Scientist: The target is the bacterial molybdopterin synthase catalytic subunit: MEWVATSRGSYHVDLTHDAIDLGALAAAVTDPSCGAIVLFVGTTREHNEGRRVVHLEYEAYEEMALSEMAKIAQAALERWTIHRIAIAHRLGTVPLGEASVVIAVSAPHRADGFSGARFAIDELKRTVPIWKKEIFEGGEVWIGLQGASPGSS

The starting minibinder is: NVYEIAFKVLKENRDLWSKMSSDQKEEFWKLVQEAEKSGAKNEEEIKKILDEFFKKVYEEIQKKQ

A model of the two together, with the target as the first chain:
């Protein structure tokens, strides 16, 4: 696991085709100086427009997605007192209920941990070039940006 | 699909993208999403719309510098 050091803390960003290991991320941000670890785990809800989602598929413009994720992590480290922040997004086939994205933040105090995690997921969904397909029973496909869903307008 | 077209246009505009605000990046993706929902446009029309977006953003950034 590769960490980038800054004057404010360190970050890790990753795009992976493997299942995201929550325990490994929590362990990797752990430090005796930190009183809080905050995890955000993005899972996909079953969407019900009369059909069940079978699975999701994620694709990214990987070089740009990693660059944008790094910018988000750096911005979080600049704005709050954070020891470590990790952002991992899964690509390829993601089974329903499994994590598509995990953000792990360690901080001396919980307020900064929560603020950093919330900022990171909100910015990721607004800016990062990752798109998804939702595959329904019966073979119908819906396509949107990673934060969108077919039922929202 | 429209997202694949969007990625190609983004590749052509990497340097500009790096200078854009989060709000400008979000606006781009909203435009892509609207194009996907319409379903009526072909690849050339979608590319023109997205190229015009980057042209407008370029002018906005030049004016603010």

All structures here are computed, so every effect on binding is a prediction, not a measurement.

Binder F7 rests against target A60, Y61, P129 and W131, and binder E36 grazes target I143. Do F7->H and E36->M make the association less stable?

Colleague: No, predicted stability is about the same, so the start remains the parent sequence. H7 keeps target Y61 and hydrogen-bonds to W131, while M36 meets target W131 and I143. Gains may offset losses.

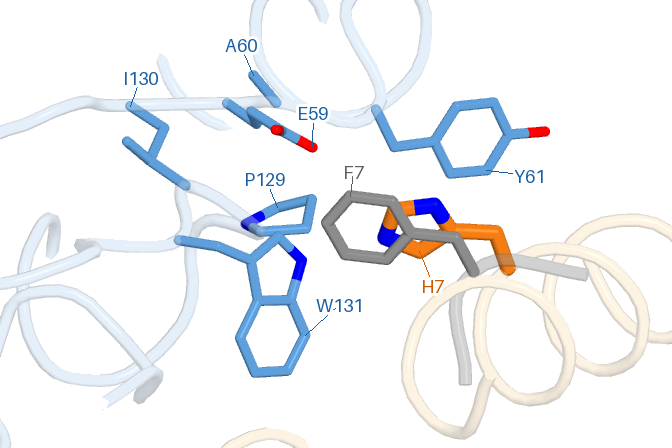
F7->H near target Y61, P129 and W131, with the old side chain gray, the new one orange and target residues blue. The close-ups each come from a single predicted structure, whose polar contacts are dashed; the description keeps to bonds found in a majority of the models.

Scientist: Binder S22 hydrogen-bonds to target E123, while K25 and E26 form salt bridges with target E68 and R126. Do F7->Y, S22->K, K25->E and E26->Q impair binding?

Colleague: Yes, predicted binding is severely impaired, with no reliable placement. Removing both salt bridges and putting a negative charge near target E68 may contribute.

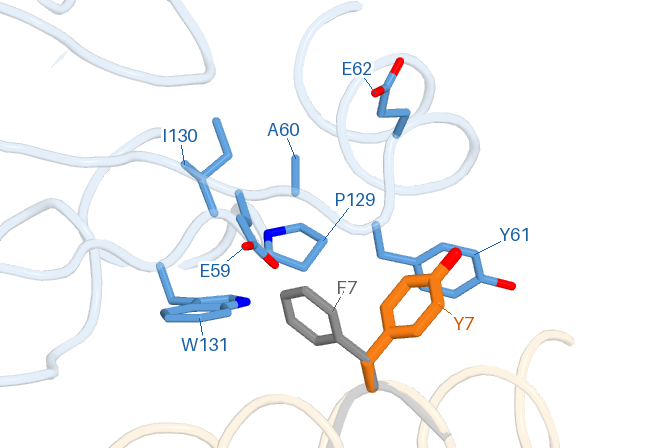
F7->Y overlaid on the parent's pose, near target Y61, P129 and W131.

Scientist: Binder E4 lies near target E59, and S18 brushes target K71. W29 contacts target T127, P129 and L145, hydrogen-bonding to T127's backbone. Would E4->W, S18->D, K25->Y and W29->I raise or lower binding?

Colleague: Lower it sharply, the prediction says. The pose is uncertain, but losing K25's charge and W29's broad ring could weaken the grip of binder helix 2.

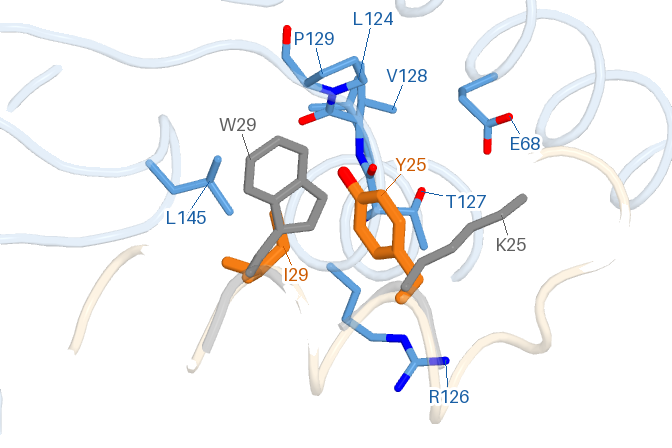
K25->Y and W29->I overlaid on the parent's pose, near target E68, T127 and P129.

Scientist: Binder Y3 lies against target W131, I143, G144 and L145, hydrogen-bonding to L145's backbone. Do Y3->F, E4->K and E36->Q improve recognition?

Colleague: Yes, predicted recognition improves, and this becomes the parent sequence. F3 keeps those neighbors without the hydrogen bond, and Q36 settles against target I143. K4 has no consistent partner but may relieve repulsion from target E59.

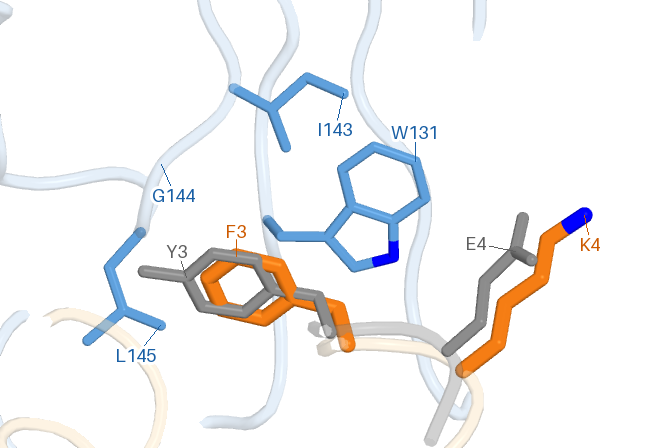
Y3->F and E4->K, with target W131, I143, G144 and L145.

Scientist: How do S18->D, S22->L and Q36->L, at positions facing target K71, E123 and I143, alter the interaction?

Colleague: The predicted interaction is greatly diminished, and no dependable pose emerges. Leucine cannot replace serine's hydrogen bond to target E123, which is one possible cause.

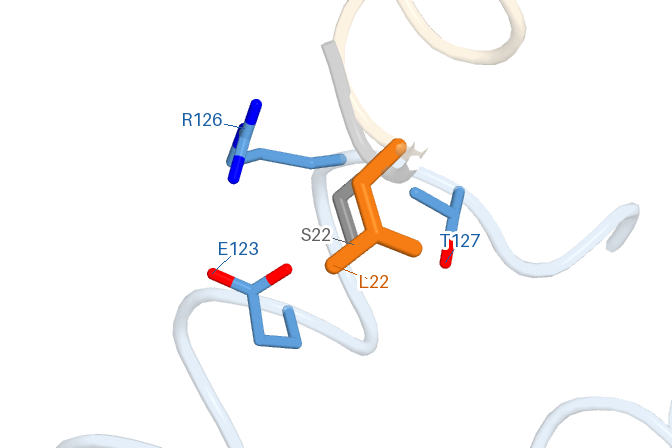
S22->L near target E123, R126 and T127.

Scientist: Binder Q33 touches target G144 and hydrogen-bonds to L145's backbone, while K37 skims target S153. Do W29->I, Q33->N and K37->A destabilize the association?

Colleague: Yes, it is predicted to be much less stable. N33 keeps the hydrogen bond and A37 has no lasting contact. Both I29 and F7 lose target P129, suggesting that isoleucine covers this patch poorly.

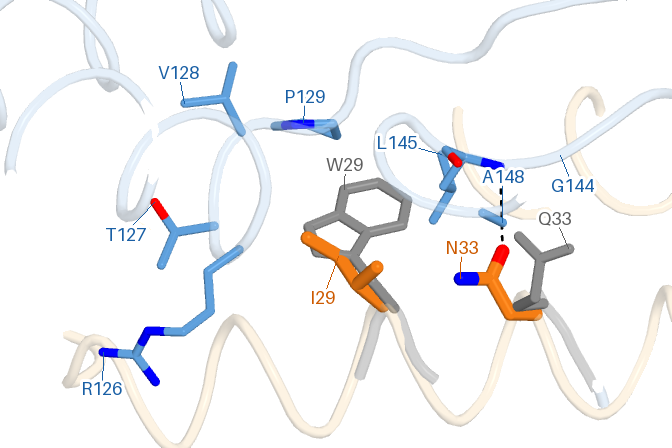
W29->I and Q33->N near target T127, P129, G144 and L145.

Scientist: Binder K11 leans on target Y61. Does K11->V, together with K25->Y and W29->I, impair binding?

Colleague: Yes, computed binding suffers badly, leaving the pose unresolved. Every design with I29 so far fares poorly, which casts suspicion on it, though it never appears alone.

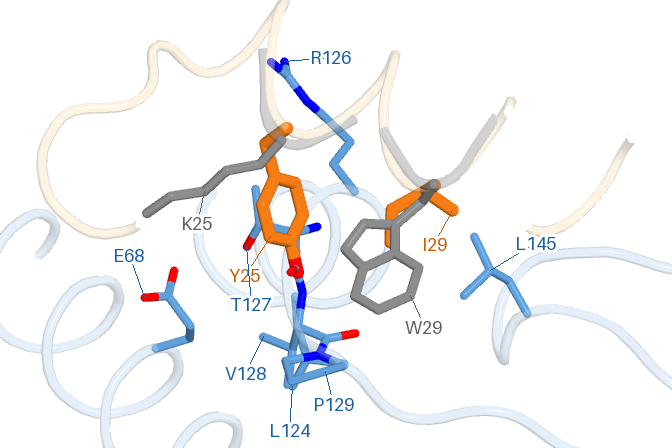
K25->Y and W29->I superimposed on the parent's pose, beside target E68, T127 and L145.

Scientist: Binder L10 spans target Y61 and M64. Would F7->Y, L10->I, Q33->D and K37->L raise or lower binding?

Colleague: They are expected to lower it substantially. Y7 loses target A60 and P129, I10 loses target Y61, and binder F3 loses target I143. D33 preserves its position's contacts, and L37 finds no regular partner. Looser packing along binder helix 1 may be responsible.

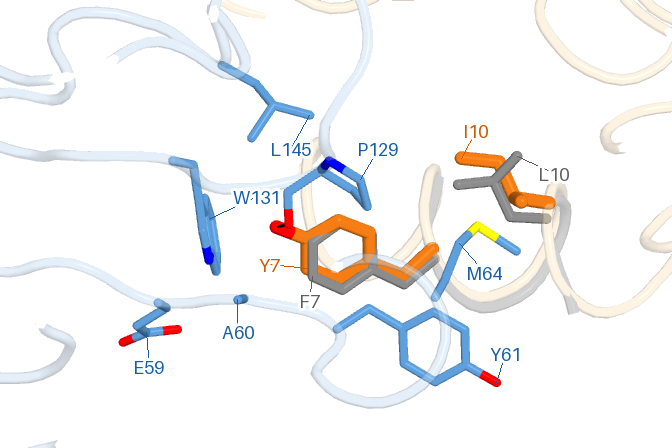
F7->Y and L10->I near target Y61, M64 and W131.

Scientist: Binder W17 touches target M64 and hydrogen-bonds to E68. Do F7->L, W17->S and Q36->V improve recognition?

Colleague: No, modeled recognition is far worse, without a trustworthy pose. Serine is probably too short to replace tryptophan's contacts, although the other substitutions may contribute.

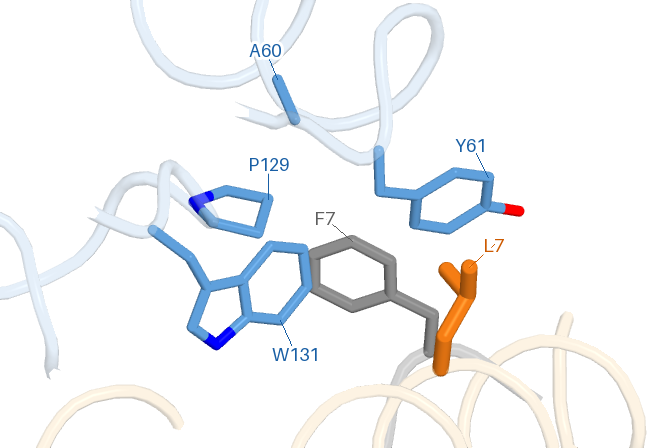
F7->L near target A60, Y61, P129 and W131.

Scientist: Binder F3 covers target W131 and I143 through L145, and K11 meets target Y61. How do F3->M and K11->A alter the interaction?

Colleague: It is predicted to weaken greatly. A11 still reaches target Y61, but M3 retains only W131. A flat ring seems to cover that patch better than a flexible chain.

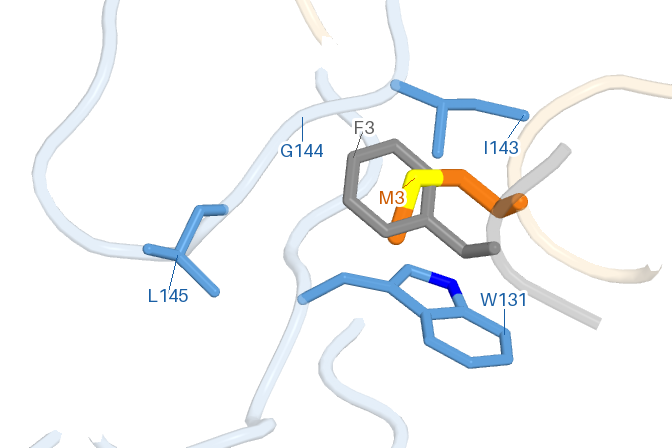
F3->M near target W131, I143, G144 and L145.

Scientist: Returning to binder L10 on target Y61 and M64, and K37 beside target S153, do L10->H and K37->W make the association less stable?

Colleague: Yes, predicted stability falls steeply. W37 gains target W142, but H10 loses target Y61, and binder F3 and F7 lose target G144 and A60. Polar histidine may suit this hydrophobic spot poorly.

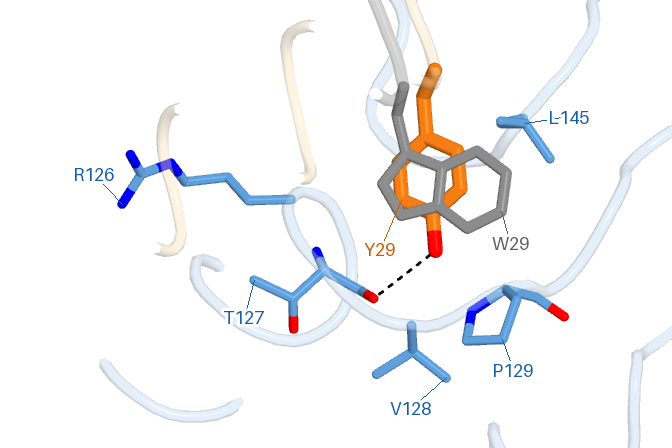
W29->Y near target R126, T127, P129 and L145.

Scientist: Binder W29 and F7 both touch target P129. Separately, do F7->I, W29->Y and K37->Q impair binding?

Colleague: Yes, predicted binding is heavily impaired. Y29 covers target R126 through P129 and L145 and keeps the hydrogen bond, while Q37 only brushes target S153. I7 retains just target W131, so the cost may lie there, or in accommodating tyrosine's hydroxyl.

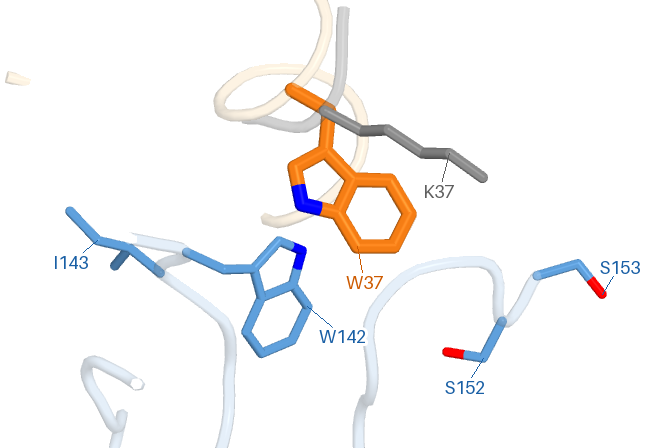
K37->W near target W142, I143 and S153.

Scientist: With binder K11 against target Y61 and E26 paired with target R126, would K11->Y and E26->N raise or lower binding?

Colleague: Lower it markedly, by prediction, with no credible placement. Both designs that neutralize E26 fare badly, hinting that its salt bridge matters, though neither isolates it.

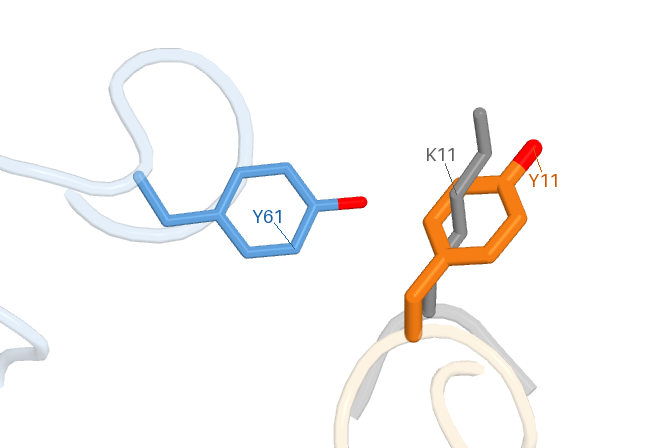
K11->Y beside target Y61.

Scientist: Binder A6 has no regular partner, while W29 hydrogen-bonds to target T127's backbone. Do A6->M and W29->F improve recognition?

Colleague: Yes, computed recognition improves, giving a new parent sequence. M6 reaches target W131, and F29 covers target R126 through P129 and L145, so the hydrogen bond appears dispensable. Binder F7 now touches only target Y61; M6 may take over part of its role.

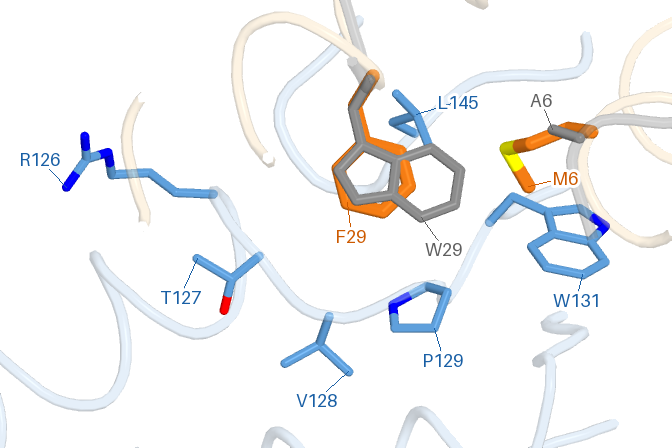
W29->F and A6->M near target T127, P129, W131 and L145.

Scientist: Binder S18 now hydrogen-bonds through its backbone to target K71, Q33 contacts target L145 and A148, and F54 has no consistent target partner. How do F7->P, S18->D, Q33->N and F54->L alter the interaction?

Colleague: The predicted interaction is enhanced, and all four carry forward. P7 keeps target Y61, and L54 stays unengaged. D18 forms a salt bridge with target K71 despite nearby E68, while N33 keeps the hydrogen bond and nestles against target G144, L145 and A148. Both may help, though both also appear in unfavorable designs, so context seems important.

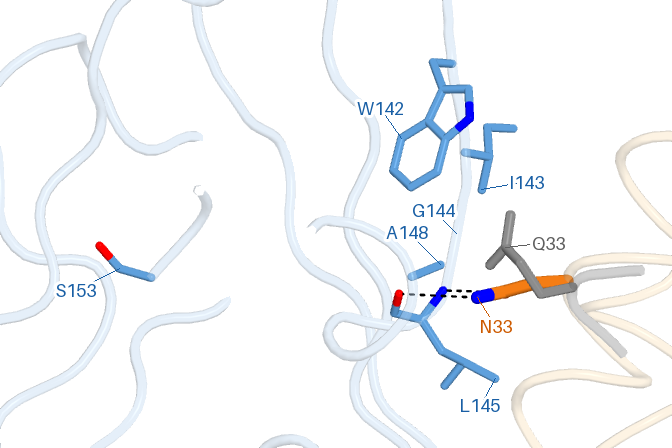
Q33->N near target G144, L145 and A148.

Scientist: Binder A35, D51 and K64 all lack persistent target contacts. Do A35->I, D51->R and K64->A make the association less stable?

Colleague: No, it is predicted to become more stable, and these are kept. The new residues also lack such contacts, so the gain has no direct explanation. Elsewhere, binder F3 trades target I143 for W142, Q36 also reaches W142, and binder W17 hydrogen-bonds to target E68.

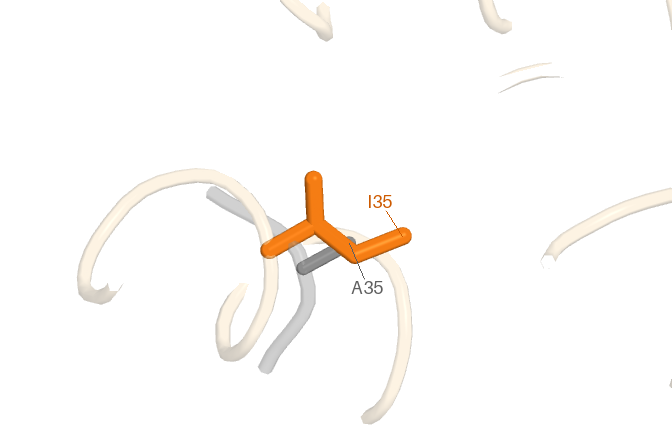
A35->I, with no target residue close enough to draw.

Scientist: Which design is best overall?

Colleague: That last one, predicted to bind far better than the start: NVFKIMPKVLKENRDLWDKMSSDQKEEFFKLVNEIQKSGAKNEEEIKKILREFLKKVYEEIQKAQ

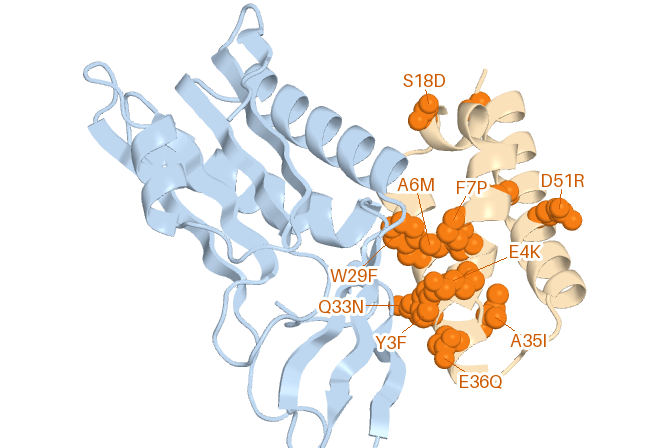
The final complex, with the target pale blue, the binder pale orange and side chains that differ from the start as orange spheres.

Scientist: What does this target want from a binder?

Colleague: The predictions favor phenylalanine at binder position 3, against target W131 and L145, and at 29, against target R126 through P129. They also favor binder M6 on target W131, L10 on target Y61 and M64, W17 between target M64 and E68, and N33 bonded to target L145's backbone.

Around these, they favor complementary polar groups: binder K4 with target E59, D18 with K71, S22 with E123, K25 with E68, and D23 and E26 with R126.

They disfavor designs that remove the rings at binder 3, 17 or 29, or replace L10, K11, S22, K25 or E26. Position 7 accepts histidine or proline in particular settings, while tyrosine, leucine and isoleucine there appear only in poor designs. Because substitutions always come in groups, each single-residue preference remains an inference.